This site on an XRE family transcriptional regulator asks an antibody to cover small hydrophobic patches set among lysines, glutamates and glutamines, polar groups that are costly to bury without a partner. All structures and outcomes here were computed from models of the interface, not measured.

Target: MSKEQFSFNKGWSQVKNGDISECRAKLMAALGINTRMAFLNRLKGEVEPKVSEAKAIEAVFAEYGIKQVWGGV

Starting antibody Fv: VH: EVKLEESGGGLVQAGGSMKLSCVASGFTDFVFSDNWVRQSPEKGLEWVAEIFGGPTPRATHYAESVKGRFSISRDDSRSTVYLQMNNLRAEDTGIYYCTRLIMFMNFTKSYWGQGTSVTVSS VL: DIVLTQSPASLAVSPGQRATISCRPSESLSSSGRAIMNWFQQKPGQPPKLLIYAASKLASGVPARFTGSGSGTDFSLNIHPMEEDDIAMYFCQQESPNSTTFGGGTKLEIK

Predicted complex (target, then binder):
Amino acid sequence: MSKEQFSFNKGWSQVKNGDISECRAKLMAALGINTRMAFLNRLKGEVEPKVSEAKAIEAVFAEYGIKQVWGGV
Amino acid sequence: EVKLEESGGGLVQAGGSMKLSCVASGFTDFVFSDNWVRQSPEKGLEWVAEIFGGPTPRATHYAESVKGRFSISRDDSRSTVYLQMNNLRAEDTGIYYCTRLIMFMNFTKSYWGQGTSVTVSS
Amino acid sequence: DIVLTQSPASLAVSPGQRATISCRPSESLSSSGRAIMNWFQQKPGQPPKLLIYAASKLASGVPARFTGSGSGTDFSLNIHPMEEDDIAMYFCQQESPNSTTFGGGTKLEIK
């Protein structure tokens, strides 16, 4: 199973330094997670997202003008 | 049954202003961006501006050649994207296409309207 | 902005043969991992139509005789076998986070 296709590190790497804390909070809220480890597992693509989760992740990145979200492990 | 339909083009004097409209219909609720792309014989295809769909705030991006002169916006109640063009120049002449890029993970769909013609006279 | 140089500007290919169109960005698209290459077809009087996205992925409804390949500063669109329906202009396009640019186009004709 390829982790790369489920990773949103490509989008994450485009987030400006001043936006990191806000973006992380929005991503964690969208995914219903509250620990750093859970976030890192999702970020690295260790968990295949549900369709609803993938849409929510993409919507967060769209707020920051980022459309190339997936990959970049 | 998806459709993008541009309007508002025509002849305008250099230094003038013009507002283009693009009505989108039949689309589903995936994350998308709407773009204006223009085409002329001299410069070919040239991307102009992008606005993301979704809640507020809505990210926008502009080609360097139009920054400060053009403004892209959306009215969700009318399913319409606008391009306000100010201080028009002869090099802005071309066919202006409205496009919608729909993305979901590693899949992409790109939709284009038929275009509206803009002629900037000196 | 990334300048895309397409070659050739015009190409005539016999039906059943192979057409190859090159697109060379002014800087590597793989160095940042943020820019991608797409290919469009435009028939007379029509808007462009997406053929290939992300360098090699076939867009919905596009025949498998279209293939995209390449990376870095060297990308190509291949059409095999060439059919009369493929007479069109072809454009490469790069997408980066803050801008998009197109190649100058290649006119493809039947020989």
């Amino acid at each position: 199973m390829s982790k790369e296709q489920f990773s949103f590190n490509k989008g994450w790497s485009q987030v400006k330094n001043g936006d990191i804390s806000e973006c992380r909070a929005k991503l964690m809220a969208a995914l219903g997670i509250n620990t750093r480890m859970a976030f890192l597992n999702r970020l690295k693509g260790e968990v295949e997202p549900k369709v609803s989760e993938a849409k929510a992740i993409e919507a967060v990145f769209a707020e920051y003008g980022i459309k190339q979200v997936w990959g970049g492990v | 049954e998806v459709k993008l339909e541009e309007s508002g083009g025509g002849l305008v004097q250099a230094g003038g202003s013009m507002k283009l409209s693009c009505v989108a219909s039949g689309f589903t609720d995936f994350v998308f961006s709407d773009n204006w792309v223009r085409q002329s014989p001299e410069k070919g295809l040239e991307w102009v501006a992008e606005i993301f769909g979704g809640p507020t705030p809505r990210a926008t991006h502009y080609a360097e050649s139009v920054k400060g002169r053009f403004s892209i916006s959306r009215d969700d109640s009318r399913s319409t994207v606008y391009l306000q063009m100010n201080n028009l120049r002869a090099e802005d002449t071309g066919i202006y296409y409205c496009t919608r890029l729909i993305m979901f993970m590693n899949f992409t769909k790109s939709y284009w309207g038929q275009g509206t013609s803009v002629t900037v006279s000196s | 902005d990334i300048v895309l140089t397409q070659s050739p500007a015009s190409l005539a290919v016999s039906p059943g043969q192979r057409a190859t169109i090159s697109c060379r960005p002014s800087e590597s698209l793989s160095s940042s991992g943020r820019a991608i290459m797409n290919w469009f077809q435009q028939k007379p009087g029509q808007p462009p139509k997406l053929l290939i996205y992300a360098a090699s992925k076939l867009a919905s409804g596009v025949p498998a005789r279209f293939t995209g390949s390449g990376s870095g500063t060297d990308f190509s669109l291949n059409i095999h076998p060439m059919e009369e329906d493929d007479i069109a202009m072809y454009f490469c396009q790069q997408e980066s986070p803050n801008s998009t640019t197109f190649g100058g186009g290649t006119k493809l004709e039947i020989k």

Numbering is sequential along each chain. Binder residues are marked heavy or light, and the rest are the target's.

In the starting model, heavy CDR1 and CDR3 lay against the helix carrying K55 and E58. Heavy CDR2 and CDR3 met K67 in the following loop, while the light chain reached Q14 and Q68. This design was the first lead.

## Variant 1: heavy 52 and 106

Think of heavy F52Y with heavy N106G as a large downgrade to predicted binding. Heavy F52 had rested against A62, G65, I66 and K67, while heavy N106 grazed Q5 and W70. The variant could not be placed reliably, so neither the added hydroxyl nor the more flexible backbone could be singled out.

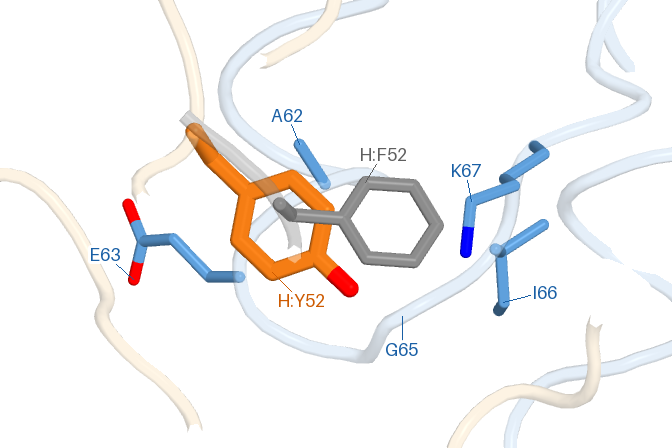
Heavy F52Y, old side chain gray and new orange, with target A62, E63, G65, I66 and K67 in blue. Throughout, dashed lines are the polar contacts of just the one model drawn; a bond that most other predictions lack is treated as absent in the text.

## Variant 2: heavy 30 and 50, light 97

Heavy F30E, heavy E50W and light P97W produced looser predicted binding than the current lead. Heavy F30 had leaned on K55, heavy E50 had formed a salt bridge with K67, and light P97 had skimmed Q14 and G65. No dependable pose emerged, but tryptophan cannot replace that charge pair, a plausible cost.

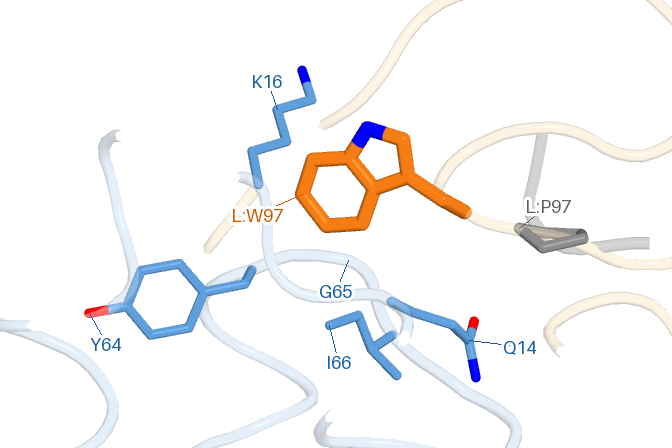
Light P97W beside target Q14, K16, Y64, G65 and I66.

## Variant 3: heavy 50 and 104

With heavy E50R and heavy F104K installed, the antibody was predicted to be a far inferior binder. Its placement was uncertain. Both changes brought positive charge toward lysines, one replacing the partner of K67 and the other a ring lying on V51, A54 and K55, so repulsion may have contributed.

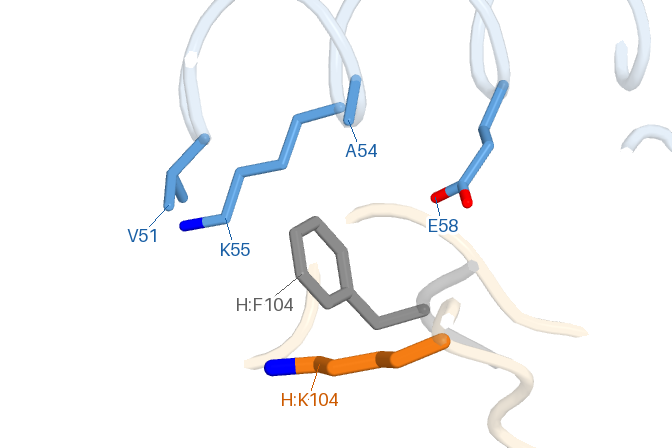
Heavy F104K, laid onto the earlier pose, with target V51, A54, K55 and E58.

## Variant 4: heavy 31 and 56

Heavy V31P with heavy T56N seemed favorable to modelled binding, and this variant became the current lead. Proline covered E58 and A59 just as valine had, and heavy position 56 made no lasting contact before or after. Proline may have steadied the loop, but the contacts did not explain the gain.

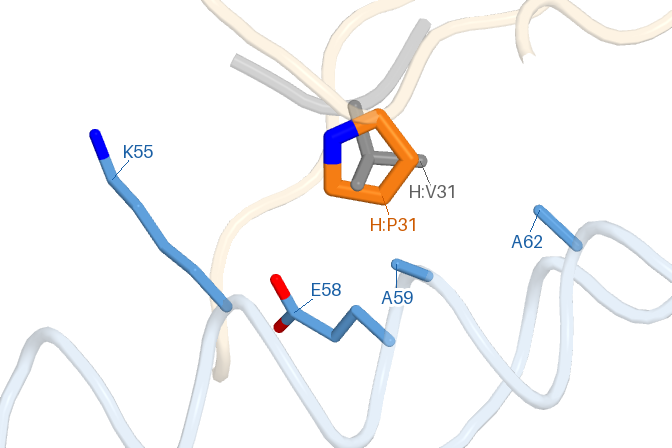
Heavy V31P with target K55, E58, A59 and A62.

## Variant 5: heavy 106, light 34 and 95

Heavy N106G, light R34I and light E95N amounted to a large predicted downgrade. Light I34 gained packing against Q14 and a backbone hydrogen bond to Q68, where the lead's arginine had made only glancing contacts. However, light position 95 lost its own backbone bond to Q68, heavy position 106 left Q5, and heavy F104 shifted from V51 to E58. Those losses may have outweighed the gain.

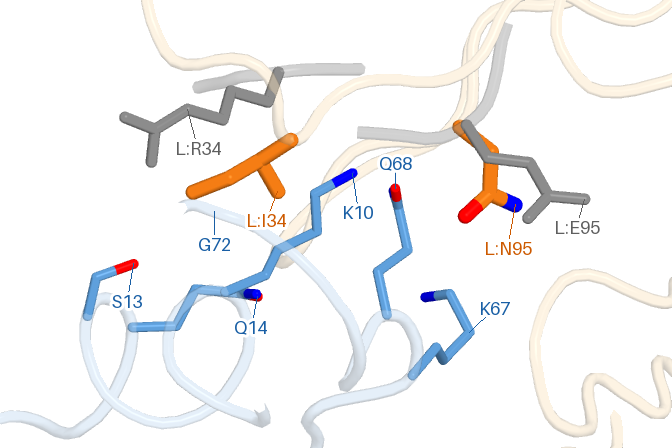
Light R34I and light E95N with target K10, S13, Q14, K67 and Q68.

## Variant 6: heavy 105, light 95

Heavy M105W with light E95T gave far looser computed binding than the current lead. Heavy M105 had fitted among P49, A54 and W70 with its backbone bonded to E58, and the light E95 backbone had held Q68. A rigid indole may not fit where methionine bends, though there was no trustworthy pose to check.

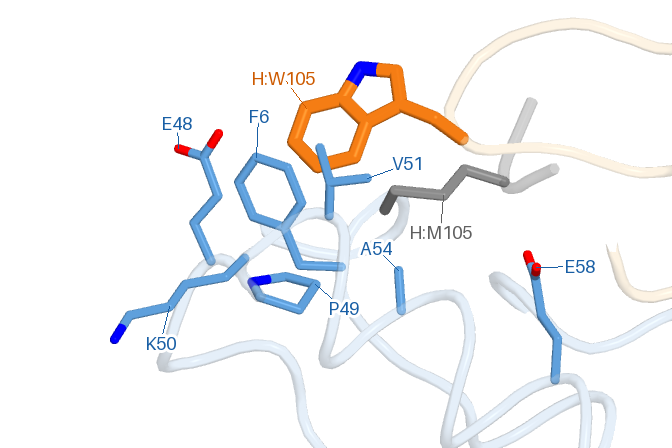
Heavy M105W, superposed on the earlier pose, with target F6, P49, A54 and E58.

## Variant 7: heavy 31 and 33

Carrying heavy P31S and heavy S33L, the antibody proved far inferior in the predictions. Heavy P31 had covered E58 and A59, and heavy S33 had just reached K67. A looser loop or crowding near the lysine could have been responsible, but the new geometry was unresolved.

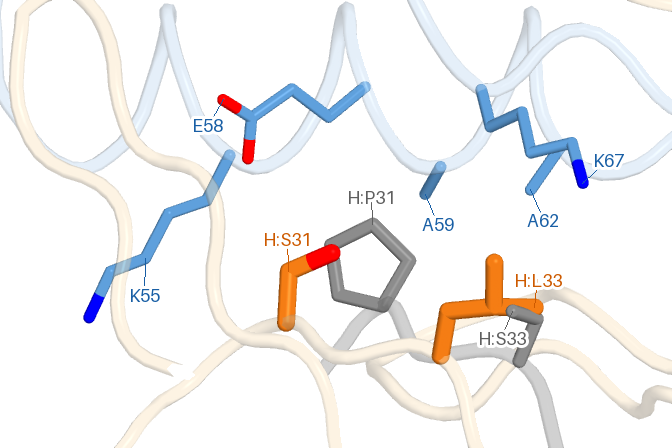
Heavy P31S and heavy S33L with target K55, E58, A59, A62 and K67.

## Variant 8: heavy 50 and 101, light 36

Heavy E50F, heavy L101I and light I36P appeared strongly unfavorable to predicted binding. Both heavy residues had engaged K67, and light I36 had rested on Q68. No clear pose formed. As in the other heavy E50 replacements, a lost salt bridge was a reasonable suspect, though never an isolated one.

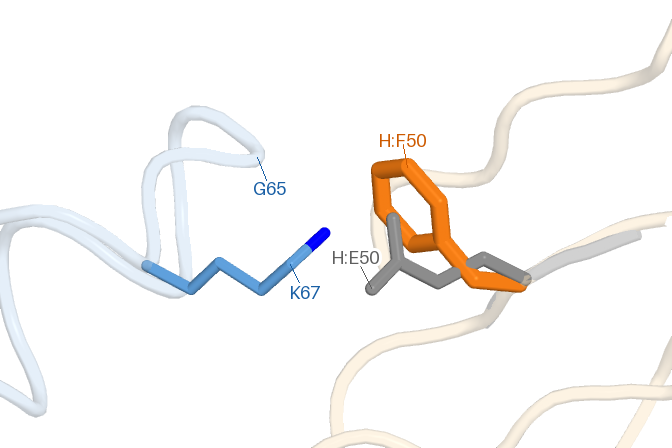
Heavy E50F, laid onto the earlier pose, beside target G65 and K67.

## Variant 9: heavy 104, light 34 and 96

Think of heavy F104Y, light R34I and light S96H as a downgrade to modelled binding. The tyrosine met E58 in place of V51, A54 and K55, perhaps because its hydroxyl suited that largely nonpolar patch poorly. Light I34 again engaged Q14 and Q68, while light position 96 lost a faint contact with Q68.

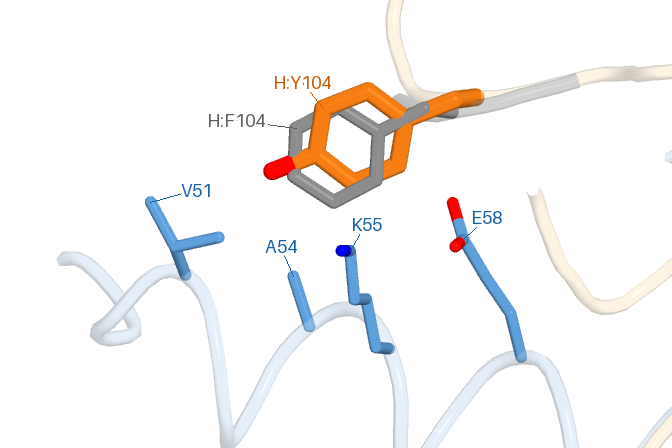
Heavy F104Y with target V51, A54, K55 and E58.

## Variant 10: heavy 52 and 56, light 36

Heavy F52T, heavy N56S and light I36V produced far looser predicted binding than the current lead. They shortened the side chains lying over A62 and the loop from G65 to Q68; heavy N56 had had no regular partner. Lost packing was a plausible cause, but no reliable pose supported it.

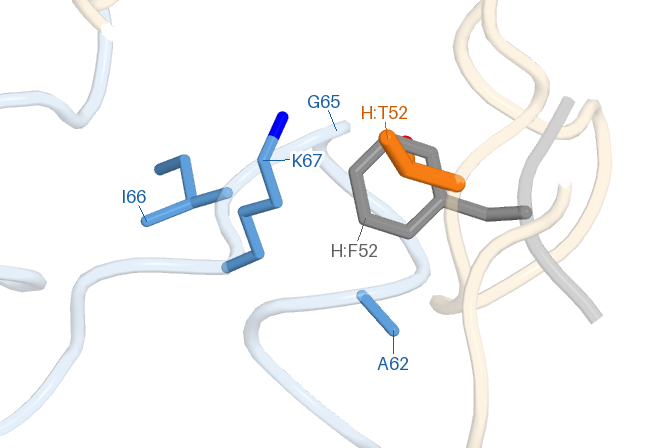
Heavy F52T, superposed on the earlier pose, with target A62, G65, I66 and K67.

## Variant 11: heavy 107, light 34

With heavy F107I and light R34I installed, the antibody was predicted to be a superior binder and became the current lead. Light R34 had only brushed K10, S13 and Q68, whereas isoleucine settled against Q14 and bonded to Q68 through its backbone. Heavy position 107 stayed off the target, yet neighbouring heavy N106 gained a hydrogen bond to the W70 backbone. Either change could have helped, and the earlier setbacks with light R34I probably reflected its companions.

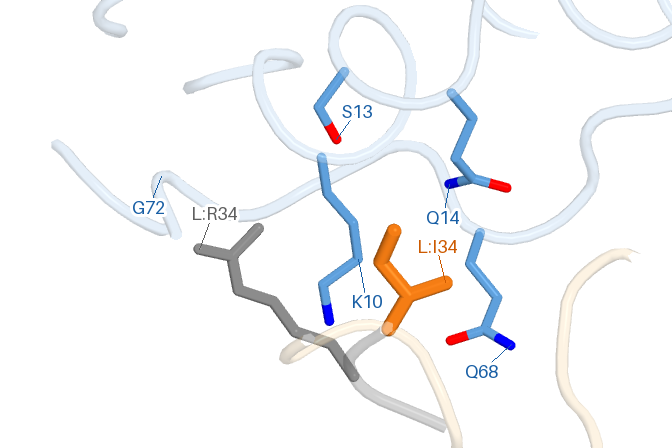
Light R34I with target K10, S13, Q14, Q68 and G72.

## Variant 12: heavy 103 and 106, light 36

Heavy M103P, heavy N106G and light I36W seemed very unfavorable to computed binding. The original residues had contacted K67, the W70 backbone and Q68, respectively. Proline and glycine could have reshaped heavy CDR3, and tryptophan could have crowded Q68, but the model was too uncertain to tell.

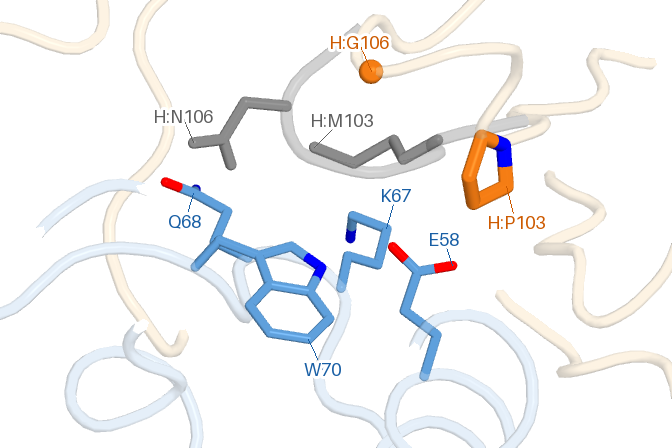
Heavy M103P and heavy N106G, laid onto the earlier pose, with target E58, K67, Q68 and W70.

## Variant 13: heavy 105, light 34

Heavy M105I with light I34W was a large downgrade to predicted binding. Heavy M105 had nestled against A54 and W70, and light I34 against Q14, each also making a backbone hydrogen bond. Added branching or bulk may have disturbed those close approaches, though no convincing pose was found.

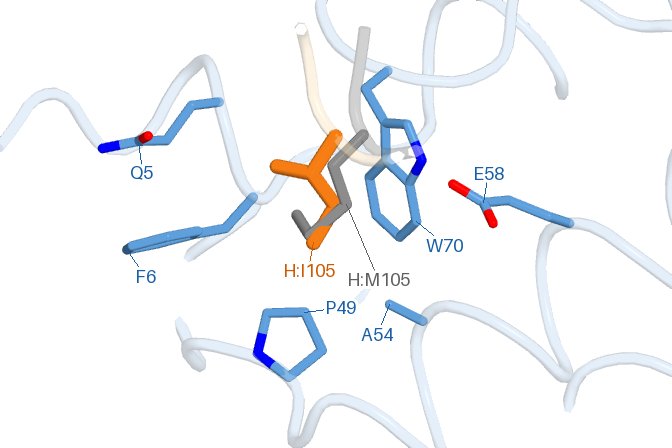
Heavy M105I with target F6, P49, A54, E58 and W70.

## Variant 14: heavy 52, light 33

Heavy F52I with light G33P gave far looser modelled binding than the current lead. Isoleucine merely grazed A62 and G65, giving up I66 and K67, while light P33 skimmed K10 and Q68. Heavy P31 and heavy H61 also lost their packing. New contacts from heavy F32 and a salt bridge from heavy D29 to K55 apparently could not compensate.

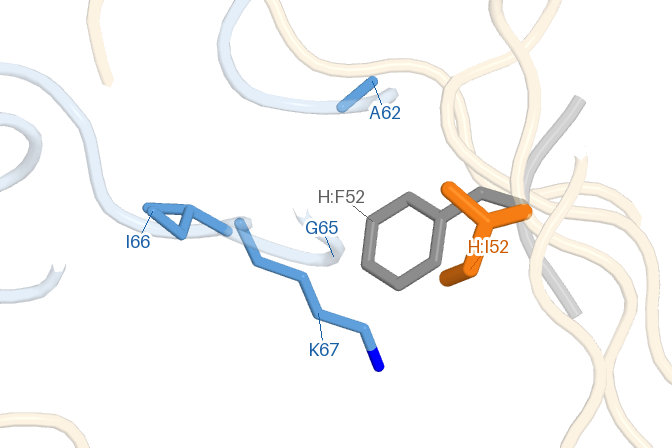
Heavy F52I with target A62, G65, I66 and K67.

## Variant 15: heavy 53 and 55, light 36

With heavy G53M, heavy P55Y and light I36V, the antibody proved superior in the predictions and became the current lead. Heavy Y55 reached A59 and V60, where proline had made no stable contact, and covering that hydrophobic patch may have driven the gain. Heavy P57 also picked up E63, heavy P31 added K55, and heavy M105 regained P49. Heavy M53 stayed off the target, light V36 kept only a faint touch on Q68, and heavy F52 released I66.

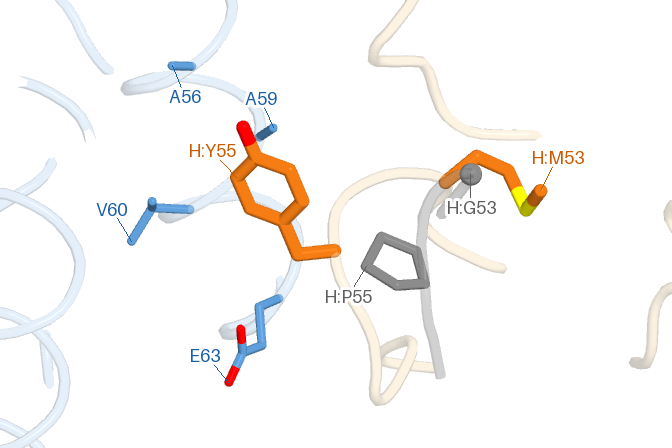
Heavy P55Y and heavy G53M, with the old binder laid onto the new pose, beside target A56, A59, V60 and E63.

## Variant 16: heavy 52, 55 and 56

Heavy F52T, heavy Y55P and heavy N56S appeared strongly unfavorable to predicted binding. Threonine traded the ring's broad packing for a hydrogen bond to the A62 backbone. Proline abandoned A59 and V60 for E63, which heavy positions 56 and 57 no longer touched. The new bond was probably poor payment for two aromatic rings.

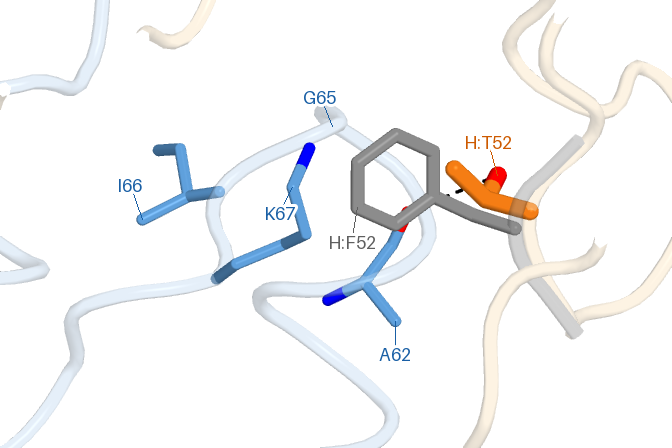
Heavy F52T with target A62, G65, I66 and K67.

## Variant 17: heavy 52 and 106

Think of heavy F52I with heavy N106G as a large downgrade to computed binding. The ring had covered A62, G65 and K67, while the asparagine had only brushed W70. The variant had no reliable placement, but the result matched every other replacement of heavy F52.

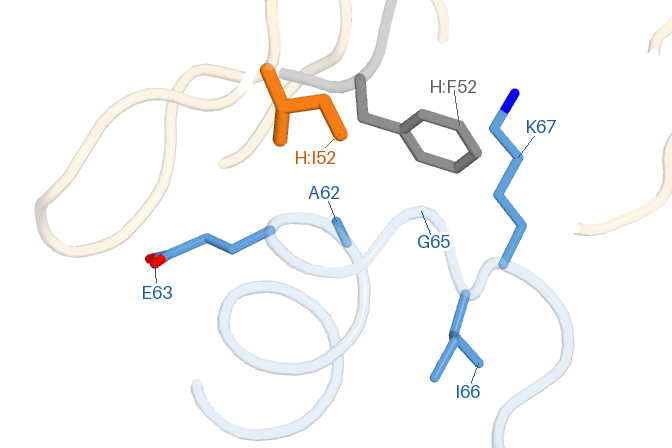
Heavy F52I with target A62, E63, G65, I66 and K67.

## What the target wants

The best design was variant 15, predicted to bind far better than the start, with a confidently modelled interface. It carried heavy V31P, G53M, P55Y, T56N and F107I, and light R34I and I36V.

Final design: VH: EVKLEESGGGLVQAGGSMKLSCVASGFTDFPFSDNWVRQSPEKGLEWVAEIFMGYNPRATHYAESVKGRFSISRDDSRSTVYLQMNNLRAEDTGIYYCTRLIMFMNITKSYWGQGTSVTVSS VL: DIVLTQSPASLAVSPGQRATISCRPSESLSSSGIAVMNWFQQKPGQPPKLLIYAASKLASGVPARFTGSGSGTDFSLNIHPMEEDDIAMYFCQQESPNSTTFGGGTKLEIK

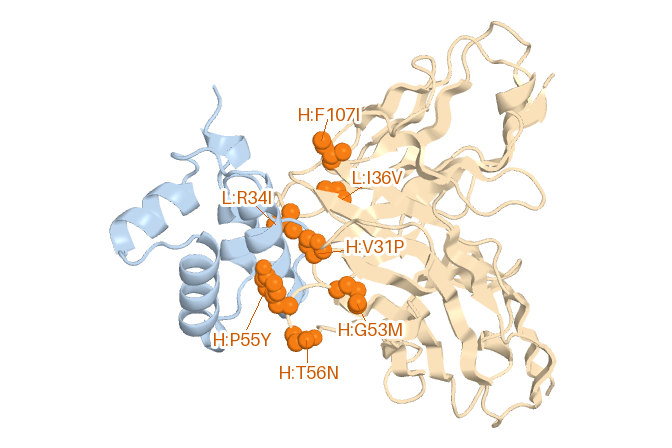
The whole final complex, target pale blue and binder pale orange, with side chains that differ from the start as orange spheres.

Because changes always came in groups, the preferences of single positions are inferences. The predictions favor surrounding K67 with acids for its charge, at heavy E50 and light E95, and hydrophobic groups for its stem, at heavy F52, L101 and M103. Along the helix, they favor proline at heavy 31, tyrosine at heavy 55 over A59 and V60, phenylalanine at heavy 104, and flexible methionine at heavy 105 beside W70. A compact hydrophobic side chain at light 34 suits Q14 and Q68.

The predictions disfavor designs that remove those acids, add positive charge near K55 and K67, replace heavy F52 even with tyrosine, put glycine at heavy 106, or place tryptophan at heavy 105, light 34 or light 36.